The target was a helix-turn-helix domain-containing protein from Erysipelotrichaceae: MLTPEEVQNIRFLETDEIAQRLHCDAVRVGWYRKAGLLKYRRLGKHCLTTEEEYAEFVYLTQGMDLSNHDKVRLAGIELKKAHTNQSKSA

The starting binder was a nanobody: EVQLAESGGGLVEPGGSLRLSCAASGRFEGIYIMGWGRQAPGKQRELVATIYLSGRTTYVDSVKGRFTISRDNAKNTVYLQMNSLKPEDTAVYYCNALDRSESGEYTVSWGQGTQVTVSS

Predicted structure:
């Protein structure tokens, strides 16, 4: 049988639960996804995020200014730069 | 609340190596993410290396290939092996952890830091 931790890692979060955890609406969750801050995959009309991916969102965005759509887009650009700087040298 | 204790910092010549350790203790339901950040004088703190409960790792580009993060989940301890050190790696290195509190909320905690100085 799966451990409690393994059960949590299998569990998928949908937009409404993510919005509830973040005390925001579905539009803002969409901003986080489009900016690349919140990982997901599609299954039909559903966008699914794992518990680890949600935890990663909280971790990576600590201290970031996510106050409006433009700030969210900028945060996504900054995060992408941190992950792709070595590819510039190739 | 998670309490973090770093060790292993010091003074080293360019090209040298250091191994940092950080042990987590205190009250937590589960530590999903552990990692290292650093802050050089006059600069903002940056994330350096991260290890997830799944074992997945990520690194800032400037240390990729030189630093290796690893984790002992049984001891709730994270390590940073730093090889080929450069003067620009000089900073206070902070351990961090994302835990799930007893209320189910995720929070990030930071340690007190350990100084790493790379000088010729």
């Amino acid at each position: 049988m799966l451990t409690p931790e393994e059960v949590q890692n299998i569990r998928f979060l949908e937009t409404d639960e993510i919005a509830q955890r973040l005390h925001c609406d579905a539009v803002r969750v969409g901003w986080y996804r489009k900016a690349g801050l919140l990982k997901y995959r599609r299954l039909g009309k559903h966008c699914l995020t794992t518990e680890e991916e949600y935890a990663e969102f909280v971790y990576l965005t600590q201290g970031m200014d996510l106050s409006n759509h433009d700030k969210v887009r900028l945060a996504g650009i900054e995060l992408k730069k941190a992950h792709t700087n070595q590819s510039k040298s190739a | 609340e998670v309490q973090l204790a770093e060790s292993g910092g010091g003074l080293v010549e360019p090209g040298g190596s250091l191994r940092l350790s950080c042990a987590a203790s205190g009250r937590f339901e589960g530590i999903y993410i552990m990692g290292w950040g650093r802050q050089a004088p006059g600069k903002q703190r940056e994330l350096v290396a991260t290890i997830y409960l799944s074992g997945r790792t990520t690194y800032v580009d400037s240390v990729k290939g030189r630093f290796t993060i690893s984790r002992d989940n049984a001891k709730n301890t994270v390590y940073l092996q730093m090889n080929s050190l450069k003067p620009e790696d000089t900073a206070v290195y902070y351990c961090n952890a994302l835990d799930r509190s007893e209320s189910g909320e995720y929070t990030v905690s930071w340690g007190q830091g350990t100084q790493v100085t790379v000088s010729s």

The site centered on a target helix with an acidic patch (E51, E52 and E56) beside a more hydrophobic one (Y54, A55, V58 and Y59). The binder's CDR2 loop met the acids with hydrogen bonds and a salt bridge, while its I33, L47, T50, N96, L98 and V108 gathered around target Y59. Numbering runs sequentially along each chain, with no antibody scheme, and the binder had a Y59 of its own. All structures and effects described here are a structural model's predictions, plausible but untested.

The first mutant, G35N+T50L+Y52F+Y59F, was predicted to bind far worse than the start and could not be placed reliably on the target. Binder T50 and Y52 had hydrogen-bonded to target Y59 and E56, respectively. Leucine and phenylalanine lack the hydroxyls for that job, a plausible cost. The other two positions had only grazed the target.

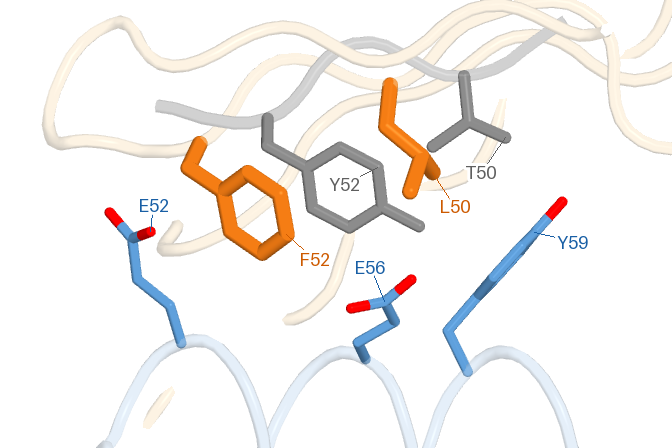
Y52F and T50L are shown with target E52, E56 and Y59, with old side chains in gray, new ones in orange and target residues in blue. Only one of the repeated predictions is pictured each time, with dashes for its possible hydrogen bonds; the text counts only contacts that most of the models share.

When S54P+N96P+L98V+Y106K was applied to the starting design, predicted binding fell steeply, leaving no dependable pose. Binder S54, N96 and Y106 had hydrogen-bonded to target E52, Y59 and E51, in that order, and L98 had rested on the hydrophobic patch. Proline offers no hydrogen-bond donor and restricts the backbone, so loop shape may have suffered along with the contacts.

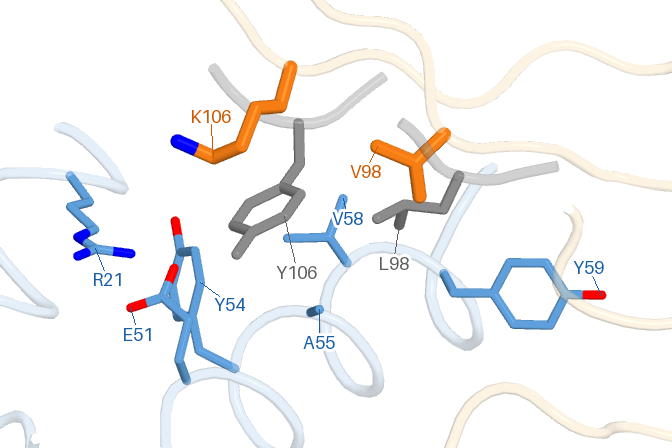
Y106K and L98V are laid onto the earlier pose, near target E51, Y54, A55, V58 and Y59.

For Y32S+I33V+R56Q+L98Y, predicted affinity was sharply down, and the binder's placement was uncertain. Binder Y32, I33 and L98 had all packed around the small target A55, and resizing them together probably spoiled the fit. Glutamine also lacks the charge that had paired binder R56 with target E56.

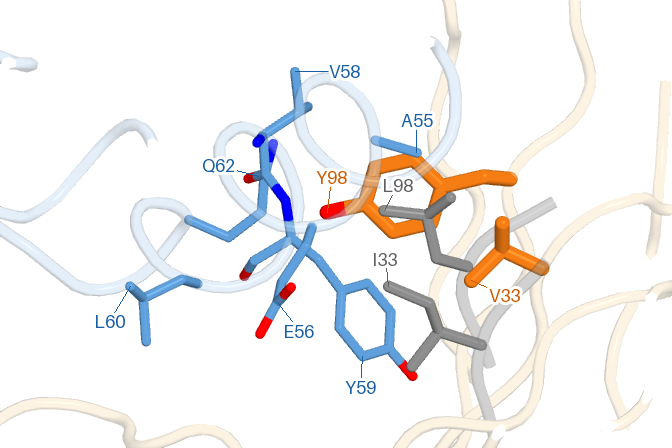
L98Y and I33V appear beside target A55, E56, V58 and Y59.

Against the target, Y32H+R56S+T58L+Y59M made for a worse predicted binder. The new L58 settled against target H83, while M59 only brushed target A82, as the tyrosine had. Neither H32 nor S56 kept a steady contact, so the hydrogen bond to target Q8, the packing against E51 and A55, and the salt bridge to E56 were lost. Those losses likely outweighed the added packing.

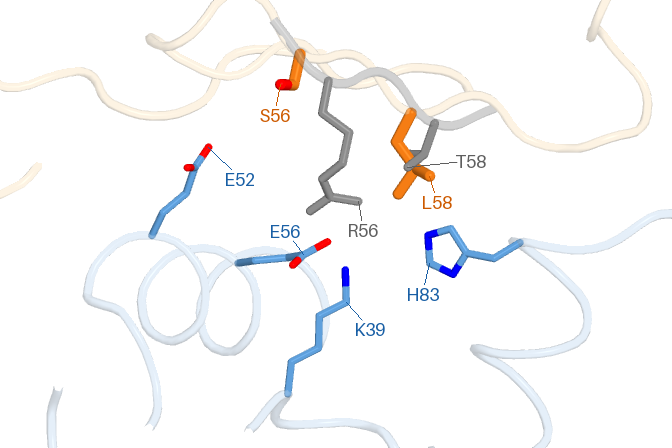
T58L and R56S are shown with target K39, E52, E56 and H83.

The I33L+Y52R+R100K mutant was expected to bind far worse and gave no trustworthy complex. Arginine might seem a natural partner for target E52 and E56, but binder Y52 had laid its ring against both and hydrogen-bonded to E56, a fit that a flexible charged chain may not reproduce. Binder I33 had also leaned on this helix, and R100 had hydrogen-bonded to target Q8, so the blame could not be assigned.

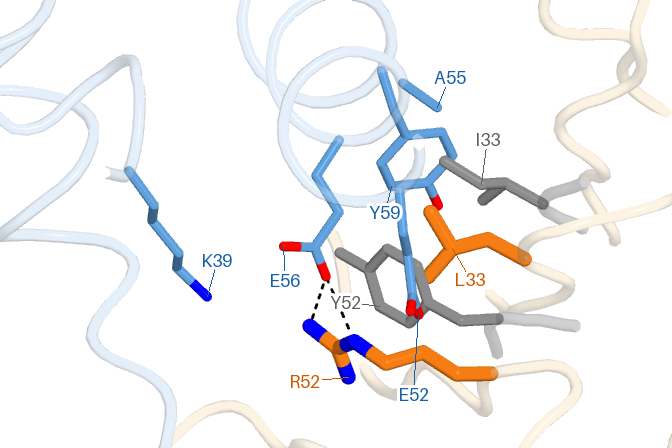
I33L and Y52R appear with target E52, A55, E56 and Y59.

With Y32H+Y52H+R56N+Y106N applied, computed binding dropped a long way and no clear pose emerged. The binder's tyrosines had supplied both packing and hydrogen bonds around the acidic patch, and R56 had supplied an opposite charge. Smaller polar residues can still form hydrogen bonds, but probably lacked the reach and surface to stand in.

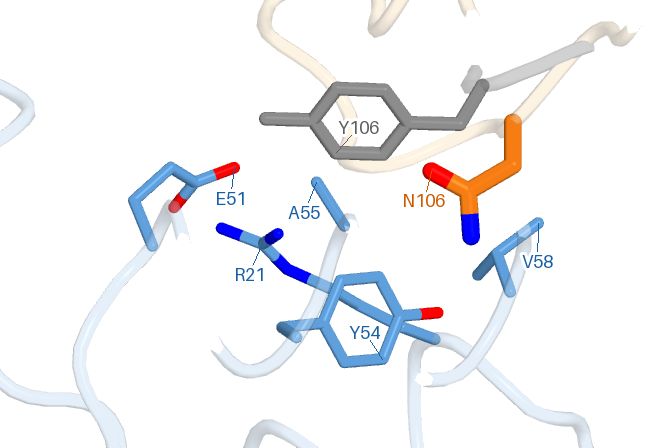
Y106N is laid onto the earlier pose, beside target E51, Y54, A55 and V58.

For E29G+Y59W+E105I, predicted affinity was up, making this the best design so far. In CDR2, binder Y59 had scarcely reached target A82. W59 lay along N85, Q86 and S87 in the target's C-terminal tail and made a backbone-to-backbone hydrogen bond with N85. Nearby, binder T57 gained hydrogen bonds to target S87, and binder R56 to target Q86.

The broad tryptophan ring may have helped hold the tail against CDR2, like a neighboring strand. In exchange, binder W110 lost contact with target Q62, and binder Y106 stopped packing against target E51. Binder positions 29 and 105 had no steady contacts before or after, but shedding negative charge could also help at an acidic site, so tryptophan cannot take sole credit. All three substitutions were carried forward.

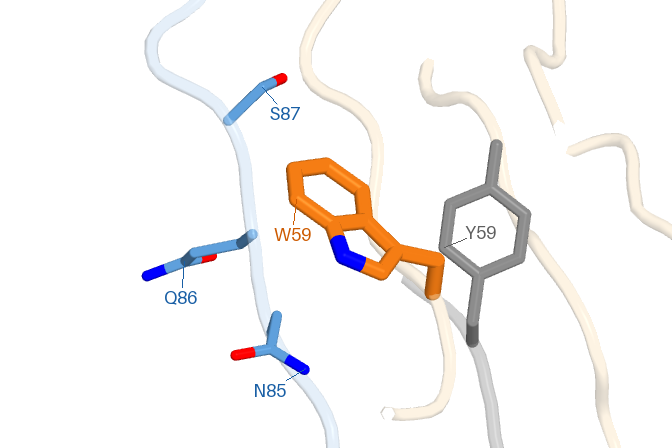
Y59W is shown with target N85, Q86 and S87.

Added to that design, G30R+R100K+Y106F+V108L made for a better predicted binder. In CDR1, where glycine had made no steady contact, R30 packed against target E6 and formed a salt bridge with it. In CDR3, F106 gave up the hydrogen bond to target E51 and the contact with V58, but packed against E51, Y54 and A55, suggesting that the ring mattered more than its hydroxyl.

Binder L108 kept valine's contacts with target Y59 and Q62. Binder R100 had by now formed a salt bridge with target E51, and K100 preserved it, still close to the like-charged target R21. The new charge pair at E6 is an appealing explanation, though it was not tested alone. All four substitutions stayed in the new best design so far.

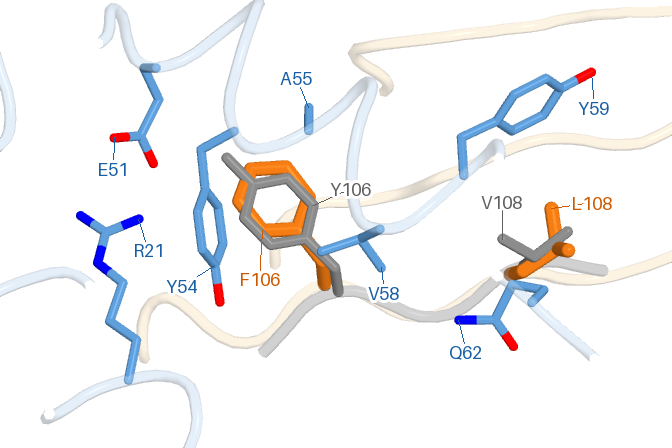
Y106F and V108L appear with target E51, Y54, A55, Y59 and Q62.

The W59Y+L98A+K100E+F106H mutant was predicted to bind far worse than that design, and its position on the target was unresolved. Binder K100E put a negative charge where lysine had paired with target E51, which would be expected to repel. The other substitutions shrank the side chains that had covered the tail and the hydrophobic patch.

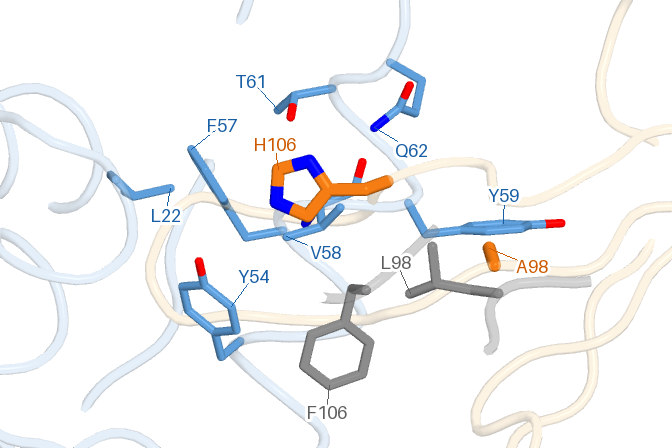
F106H and L98A are laid onto the earlier pose, near target Y54, V58, Y59 and Q62.

When Y32I+T58S+W59R was applied to the best design so far, modelled binding fell sharply. Binder I32 only skimmed target A55, where tyrosine had covered E51, E52 and A55. At the tail, binder S58 traded threonine's packing against target T84 and Q86 for glancing contacts, and R59 held nothing steadily. Binder T57 and F106 each lost some contact too, suggesting a looser grip on both helix and tail.

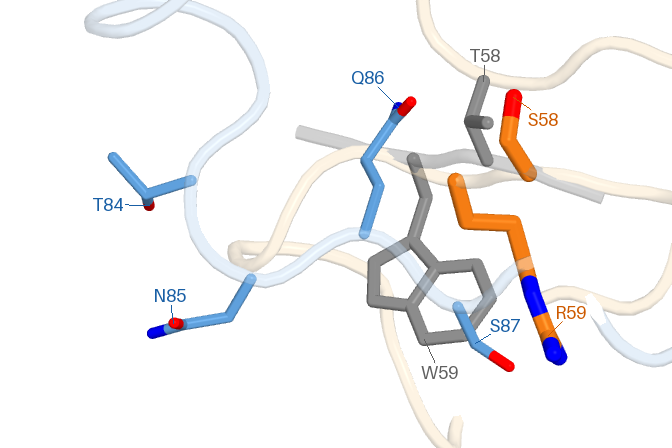
W59R and T58S are shown with target T84, N85, Q86 and S87.

For L53H+T58K+W59M+F106L, predicted affinity was far down, with no convincing pose. Binder L53 had been lying against target M1 and L2 and pairing with their backbone, while binder T58 and W59 held the tail and F106 covered the helix. Losing the flat rings at 59 and 106 may have hurt, but too many regions changed to single out a cause.

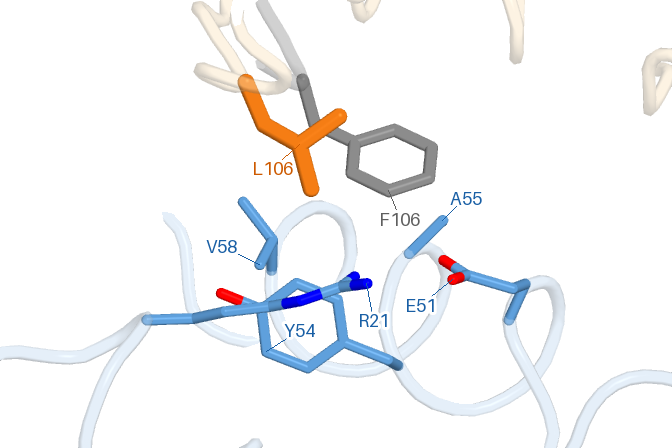
F106L appears beside target E51, Y54, A55 and V58.

Against the target, S54T+N96I+K100L made for a much worse predicted binder, one that could not be positioned with confidence. Hydrocarbon side chains cannot replace binder N96's hydrogen bond to target Y59 or K100's salt bridge to target E51. Threonine kept a hydroxyl at binder position 54, though its extra methyl might have crowded the approach to target E52.

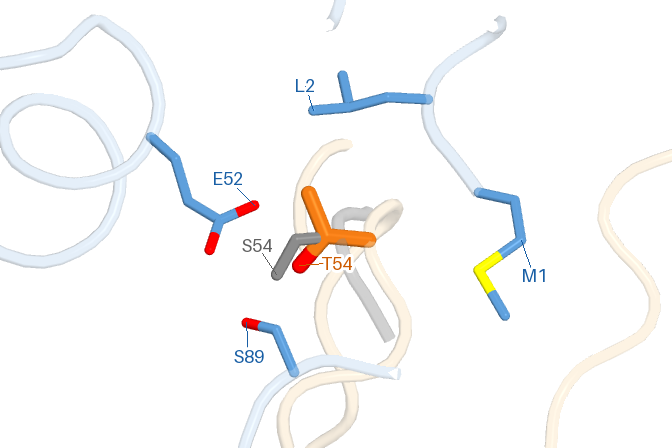
S54T is laid onto the earlier pose, near target M1, L2, E52 and S89.

The Y32K+Y52F+R56G+L108F mutant was computed to bind far worse and found no reliable placement. Y52F and R56G together removed the hydroxyl and the charge that had engaged target E56, a likely part of the loss. The binder also gave up its ring at position 32 and took on extra bulk where L108 had met target Y59 and Q62.

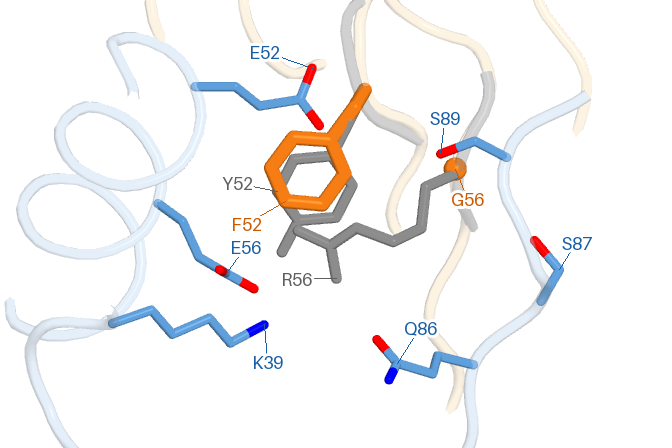
R56G and Y52F are laid onto the earlier pose, with target K39, E52, E56 and Q86.

With R30P+G35Y+G55H applied, predicted binding dropped heavily and the pose was uncertain. Proline could not keep binder R30's salt bridge to target E6. Binder G35 had sat just within reach of target Y59, and G55 of target M1 and S87. Such glycines can look like room to grow, but rings there may have clashed or distorted the loops.

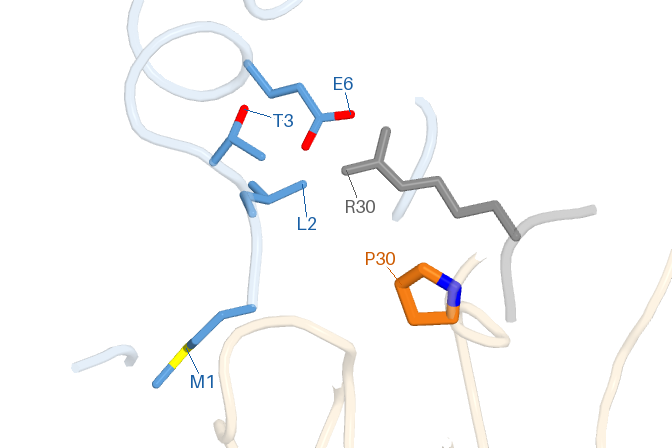
R30P is laid onto the earlier pose, beside target M1, L2, T3 and E6.

For T57I+W59Y+L98V+K100Q, predicted affinity was down. Neither binder I57 nor binder Y59 held the tail steadily, and neighboring contacts with target N85 and Q86 faded, although binder K64 gained packing against S87. Even backbone hydrogen bonds, it seems, relied on suitable side chains to line them up. On the helix, the shorter binder V98 no longer reached target V58, and neutral Q100 lost the salt bridge to target E51.

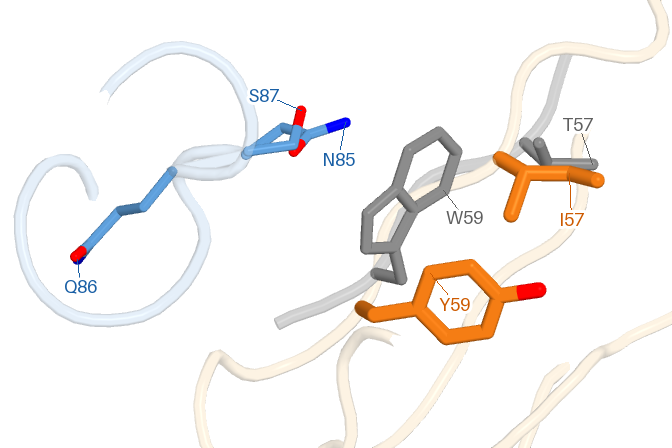
W59Y and T57I are shown with target N85, Q86 and S87.

Against the target, L53F+R56K+N96S made for a far worse predicted binder, in a shifted pose. Binder F53 lost leucine's hold on target M1 and L2. Binder K56 stayed near the like-charged target K39 but no longer bridged to E56, hinting that arginine's reach and shape mattered as well as its charge. Binder S96 kept the hydrogen bond to target Y59, and W110 regained target Q62, but binder Y32, I33 and S54 each lost part of their contact with the helix.

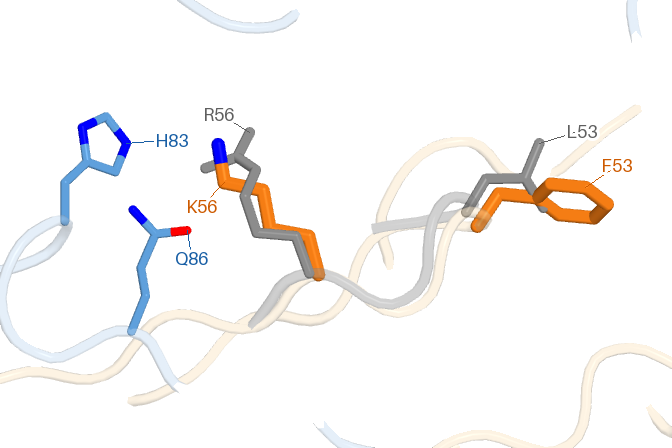
R56K and L53F appear with target H83 and Q86, with the old binder laid onto the new pose.

The best design overall was the eighth mutant, carrying E29G+G30R+Y59W+R100K+E105I+Y106F+V108L. It was predicted to bind far better than the start, with a confidently modelled interface.

Its sequence was: EVQLAESGGGLVEPGGSLRLSCAASGRFGRIYIMGWGRQAPGKQRELVATIYLSGRTTWVDSVKGRFTISRDNAKNTVYLQMNSLKPEDTAVYYCNALDKSESGIFTLSWGQGTQVTVSS

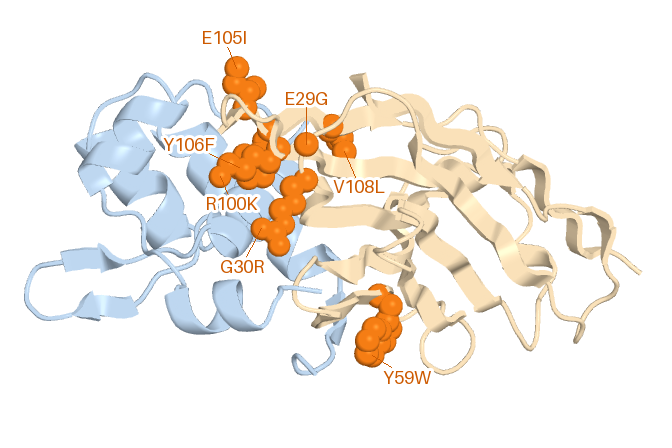
The whole final complex is shown with the target in pale blue, the binder in pale orange and the side chains that differ from the start as orange spheres.

Because substitutions always came in groups, the preferences at single positions are inferences. On the target's hydrophobic patch, the predictions favored close nonpolar packing from binder I33, L47, L98 and L108, a phenyl ring at 106, and a polar N96 to hydrogen-bond with target Y59. At the acidic patch, they favored binder tyrosines at 32 and 52, serine at 54, arginine at 56 for target E56, and a positive residue at 100 for target E51.

The predictions also favored reaching both ends of the target chain, with binder R30 and L53 at the N-terminus and T57, T58 and a tryptophan at 59 along the tail. They went against designs that stripped hydroxyls or charge from the partners of target E56, resized binder L98, replaced the contacting rings with small or flexible side chains, introduced prolines into the binding loops, or put bulky residues in place of binder G35 and G55.